User: A tryptophan sits in one of the target's helices, amid a patch of other aromatic side chains. How does a binder meet that site? The target is a bacterial antitoxin Xre/MbcA/ParS-like toxin-binding domain-containing protein, and the binder is a 63-residue minibinder.

Target: MINNAISDSLINNFLGLFTDTGEVKIEETRNFLSLSKVELASAFGLSQDQIREERMAAKTKERFAELATALEYVAETFDGDKTKTSFWLNTPNPNFGGATPKSLIIKGRYQKLLKFILAAKQGY

Starting binder: MTKEEIVEKLKKAKDDKEATKKLLKELEELIKTASKEEIDEIIVLAIQYSGKYELAVIKVLTR

Advisor: The binder's third and fourth helices, with the loop between them, surround that tryptophan, Trp88, while its second helix reaches the target's terminal Tyr124. Every structure and outcome here is a computed prediction, unconfirmed by experiment.

User: The starting design is the current lead, and the first step is L24M/G51V/K59H. Binder Leu24 rests on target Tyr124, the Gly51 backbone hydrogen-bonds to target Asn95, and Lys59 grazes target Glu76 and Thr77. What happens to binding?

Advisor: It is predicted to get much weaker, with no reliable placement on the target. Valine may not tolerate a loop shape that glycine allows, but any of the edits could be responsible.

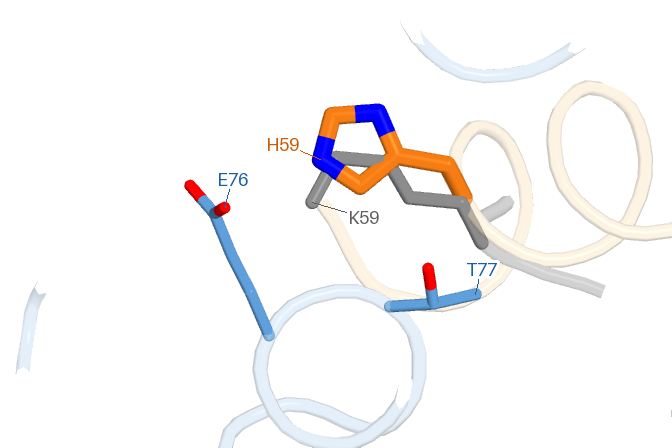
K59H beside target Glu76 and Thr77, with the old side chain gray, the new one orange and target residues blue. Only one of the repeated predictions is pictured each time, with dashes for its possible hydrogen bonds; the text goes by what most predictions agree on, which may be fewer bonds.

User: Binder Ile58, in the fourth helix, lies against target Thr77 and Phe78. Evaluate I58A: better binder, worse binder, or equivalent?

Advisor: A far worse binder by prediction, without a trustworthy pose. Alanine is probably too short to cover that hydrophobic surface.

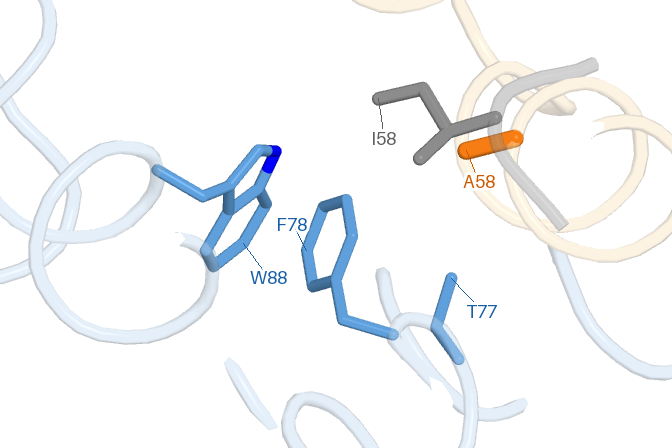
I58A with target Thr77, Phe78 and Trp88.

User: Next is K17P/T20F/I47F. In the binder's second helix, Lys17 skims target Gly123 and Tyr124, and Thr20 skims Tyr124. In its third, Ile47 sits against target Trp88 and Thr91. How does this stack up against the current lead?

Advisor: Far behind in predicted binding, and the docking becomes uncertain. Proline could disturb the helix, or either phenylalanine could crowd its surroundings.

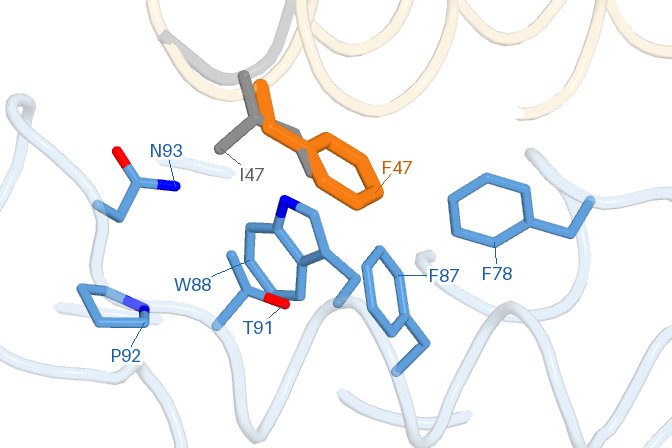
I47F near target Phe87, Trp88 and Thr91.

User: I47S/K52Q/Y53F alters that same contact with Trp88, plus two binder loop residues. Lys52 brushes target Asn95, Phe116 and Ala120, and Tyr53 leans on target Tyr124. Would binding remain the same?

Advisor: No, it is expected to fall sharply, and no convincing complex emerges. Serine offers little nonpolar surface to a tryptophan, though the loop edits may contribute too.

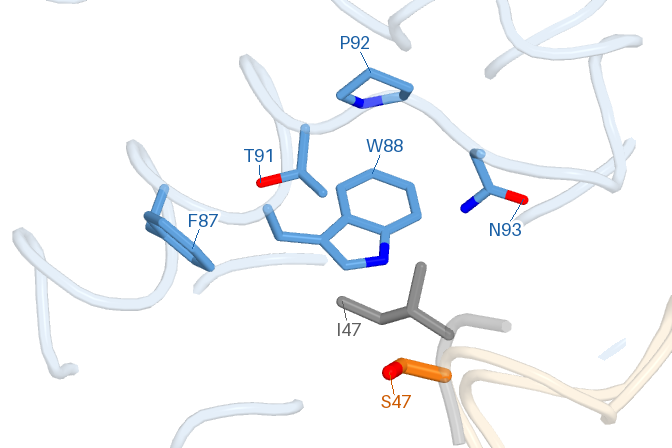
I47S near target Trp88, Thr91 and Pro92.

User: Binder Glu54, early in the fourth helix, hydrogen-bonds to target Trp88, Asn93 and Asn95 and touches Phe116. What happens if we go with E54D?

Advisor: Predicted binding gets much weaker, and the binder has no clear pose. Aspartate keeps the charge but is one carbon shorter, which suggests the carboxylate needs glutamate's reach to meet those donors.

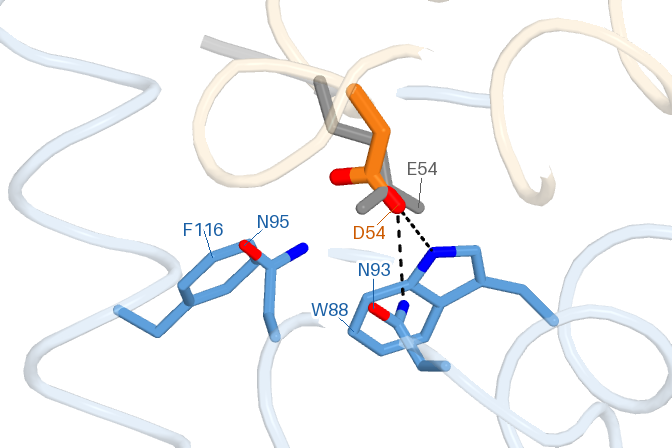
E54D with target Trp88, Asn93, Asn95 and Phe116.

User: Near the end of that helix, binder Thr62 hydrogen-bonds to the backbone of target Thr77 and contacts Phe78. Is T62R better, worse, or equivalent?

Advisor: Much worse, in the prediction. The arginine lies against target Asp79 and forms a salt bridge with it, but both original contacts disappear. An exposed ion pair probably makes a poor substitute for a compact side chain nestled on Phe78.

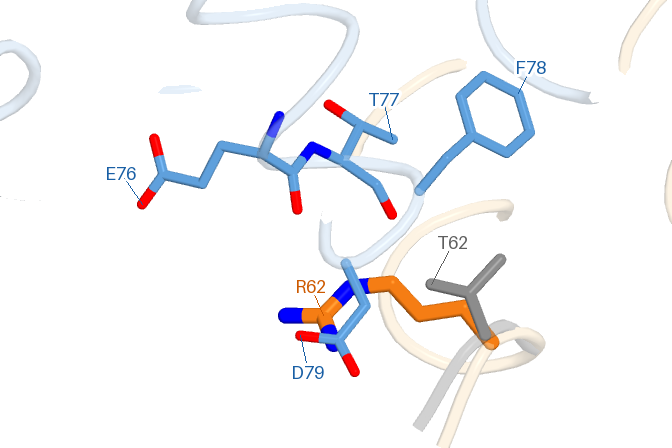
T62R with target Thr77, Phe78 and Asp79.

User: Y53E replaces the binder loop tyrosine that leans on target Tyr124. How does it compare with the current lead?

Advisor: Its computed binding is far behind. The glutamate still touches Tyr124, and binder Leu55 gains target Ala120, but binder Leu24 loses Tyr124 and Glu54 loses target Phe116. A charged side chain is plausibly a poorer partner for Tyr124 than an aromatic ring.

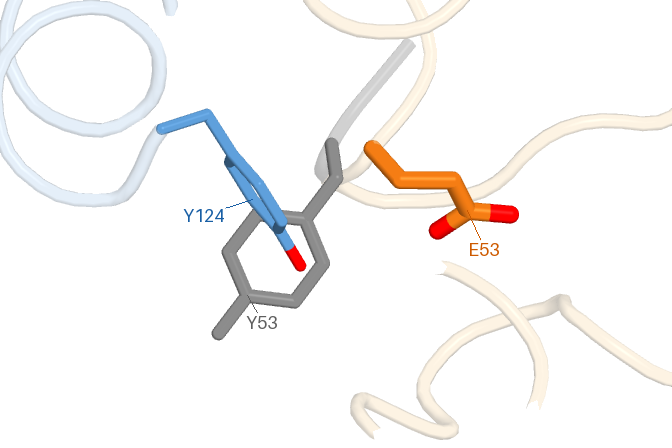
Y53E beside target Tyr124.

User: Consider I47M/Q48P/T62Q. Binder Ile47 meets target Trp88 and Thr91, Gln48 only grazes Pro92 and Pro94, and Thr62 holds Thr77 and Phe78. If these were the only differences, would binding hold steady?

Advisor: No, a large decrease is predicted, with no dependable pose. Proline in the third helix is a natural suspect, although the other edits also alter established contacts.

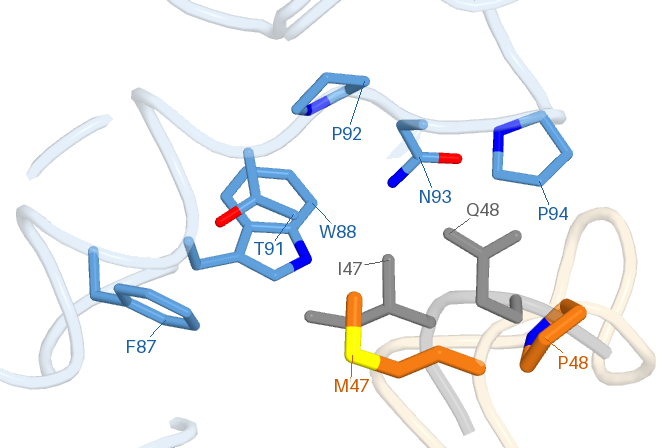
I47M and Q48P near target Trp88, Thr91, Pro92 and Pro94.

User: Q48W/Y53W/L55F enlarges binder Gln48, near the target's prolines, Tyr53, on target Tyr124, and Leu55, a fourth-helix residue tucked among target Thr77, Trp88, Phe116 and Ile117. What does that do to binding?

Advisor: It is predicted to weaken greatly, leaving the binder's position unresolved. So much rigid bulk may not fit, but no individual ring can be blamed.

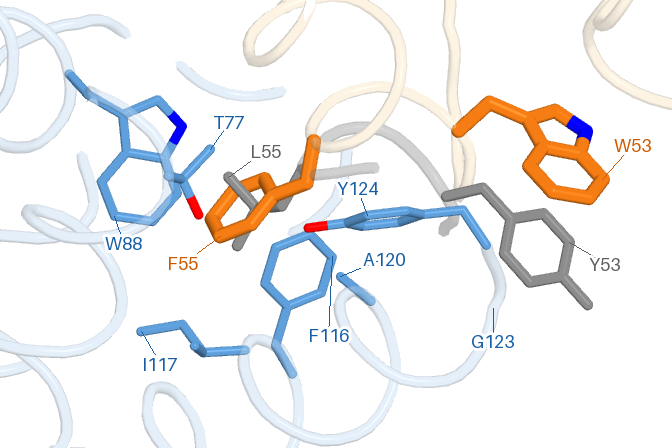
L55F and Y53W with target Trp88, Phe116, Ile117 and Tyr124.

User: Evaluate L24S/L55N/A56I. Binder Leu24 and Ala56 both touch target Tyr124, and Leu55 occupies the pocket by Trp88 and Phe116.

Advisor: A far worse binder is expected, with no credible docking. Asparagine would put a polar amide in a largely greasy pocket, and the other edits could upset the packing around Tyr124.

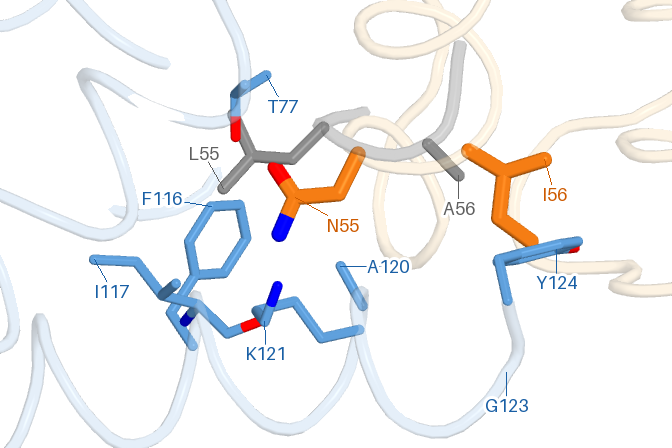
L55N and A56I, overlaid on the earlier design's pose, near target Phe116, Ile117, Ala120 and Tyr124.

User: L55M changes only the binder leucine lying among target Thr77, Trp88, Phe116 and Ile117. How does it stack up?

Advisor: Ahead in predicted binding, so it becomes the current lead. Methionine keeps those partners and adds target Ala120, although binder Leu24 comes off Tyr124 and Glu54 comes off Phe116. A longer, flexible, nonpolar chain seems to fill the pocket more completely.

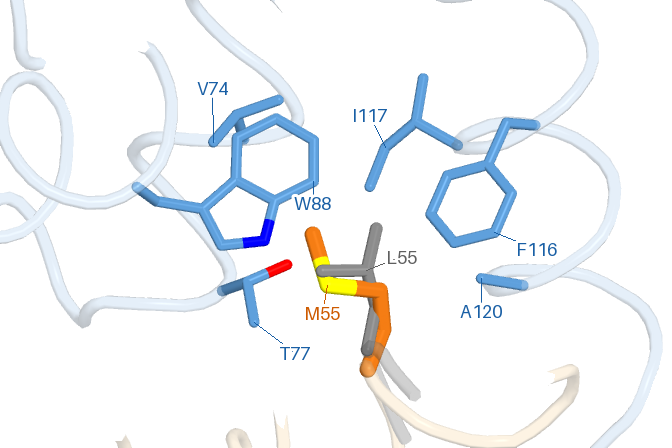
L55M among target Thr77, Trp88, Phe116, Ile117 and Ala120.

User: On that lead, take E54R/A56G/K59N. Binder Glu54 bonds to target Trp88, Asn93 and Asn95, Ala56 now just brushes Tyr124, and Lys59 grazes Glu76 and Thr77. Would binding remain the same?

Advisor: No, modelled binding drops steeply, and the pose is unreliable. Arginine cannot accept hydrogen bonds as glutamate does, and glycine may loosen the helix, but their effects aren't separated here.

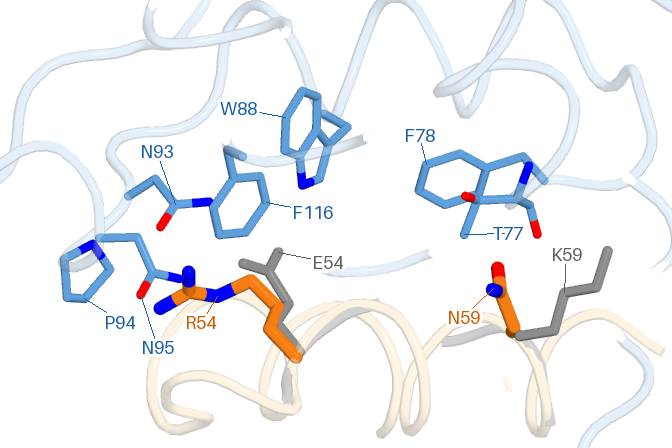
E54R and K59N, overlaid on the earlier design's pose, near target Thr77, Trp88, Asn93 and Asn95.

User: Binder Ile47 rests on target Trp88 and Thr91, Met55 fills the pocket out to Ala120, and Thr62 meets Thr77 and Phe78. What happens with I47F/M55D/T62S?

Advisor: Binding is predicted to get much weaker, with no settled arrangement. Burying aspartate's charge in that pocket is a likely cost, though this step cannot apportion the loss.

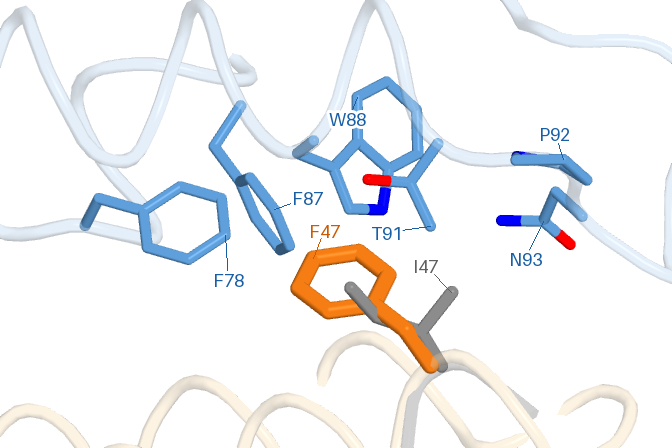
I47F, overlaid on the earlier design's pose, near target Phe87, Trp88 and Thr91.

User: In L10I/K12E/T62S, binder Leu10 and Lys12 are in the first helix, with no lasting target contact. Thr62 bonds to the target's Thr77 backbone and touches Phe78. Better, worse, or equivalent?

Advisor: A better binder by prediction, and all three edits join L55M in the current lead. Ser62 stays on Phe78 without the hydrogen bond, so that bond appears dispensable. Ile10 and Glu12 still make no steady target contact. These contacts don't explain the gain, and no single edit can take the credit.

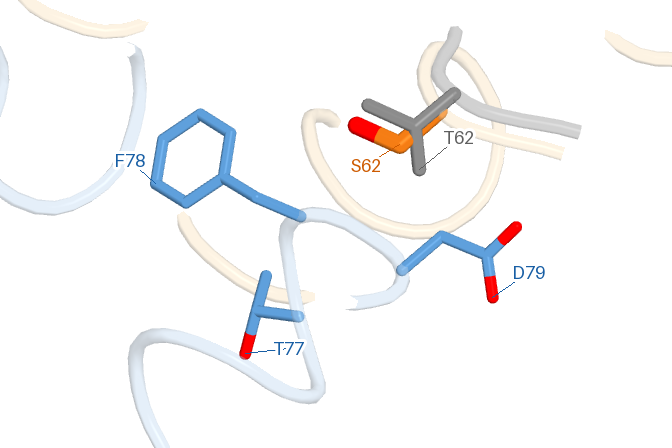
T62S with target Thr77, Phe78 and Asp79.

User: E54Y replaces the binder glutamate bonded to target Trp88, Asn93 and Asn95. Where does it stand against the current lead?

Advisor: Far behind in predicted binding, with no well-defined pose. A bulky phenol probably cannot reproduce the carboxylate's bonding geometry. Together with E54D, this suggests that both length and chemistry matter.

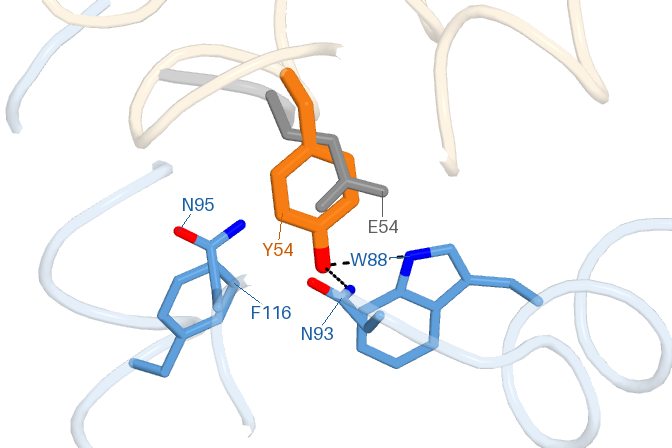
E54Y with target Trp88, Asn93, Asn95 and Phe116.

User: In the binder's third helix, Asp40 forms a salt bridge with target Lys84 and Ile47 contacts Trp88 and Thr91, while loop Gly51 bonds to Asn95. Would D40N/I47M/G51E leave binding unchanged?

Advisor: No, it is expected to decrease greatly, and the docking is again uncertain. Losing the salt bridge, reshaping the contact with Trp88 or straining the loop could each contribute.

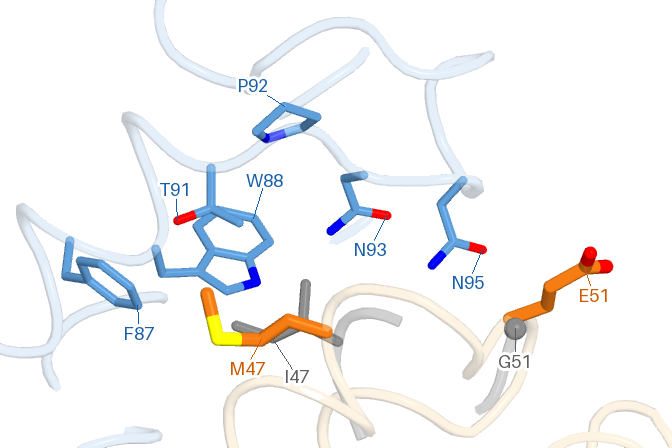
I47M and G51E near target Trp88, Thr91, Asn93 and Asn95.

User: Which design comes out best overall?

Advisor: The one carrying L10I/K12E/L55M/T62S. Its predicted binding is far better than the starting design's, and its interface is modelled with confidence. In it, binder Lys17 also hydrogen-bonds to the backbone of target Tyr124.

Final binder: MTKEEIVEKIKEAKDDKEATKKLLKELEELIKTASKEEIDEIIVLAIQYSGKYEMAVIKVLSR

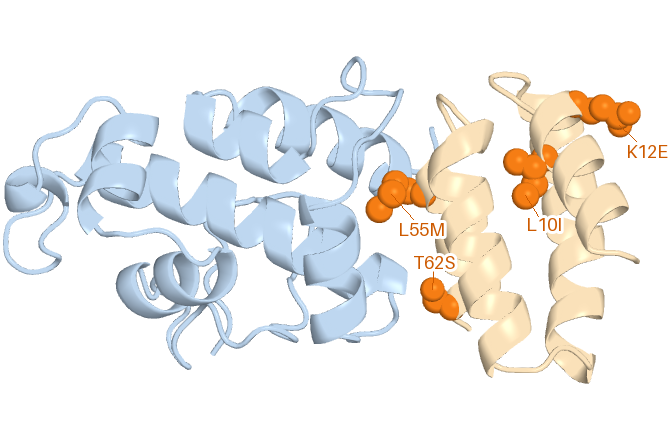
The final complex, with the target pale blue, the binder pale orange and side chains that differ from the start as orange spheres.

User: So what does this target want from a binder?

Advisor: The predictions favor a mostly hydrophobic face around a precisely placed carboxylate. The clearest evidence supports binder Glu54 reaching target Trp88, Asn93 and Asn95, and Met55 filling the pocket lined by Trp88, Phe116, Ile117 and Ala120. They also favor a substantial nonpolar side chain like Ile58 over target Thr77 and Phe78, an aromatic like Tyr53 against target Tyr124, and a small residue at binder position 62 beside Phe78.

Binder Ile47 on Trp88, Gly51 by Asn95 and Asp40 opposite Lys84 look worth keeping, though they change only alongside other edits. Binder Val44, on target Phe87, is untested.

The predictions argue against shortening or replacing Glu54, trimming Ile58 to alanine, putting glutamate at 53, or trading the Phe78 contact at 62 for a salt bridge. More tentatively, they disfavor polar or rigid, bulky side chains at 55 and prolines within the binder's helices.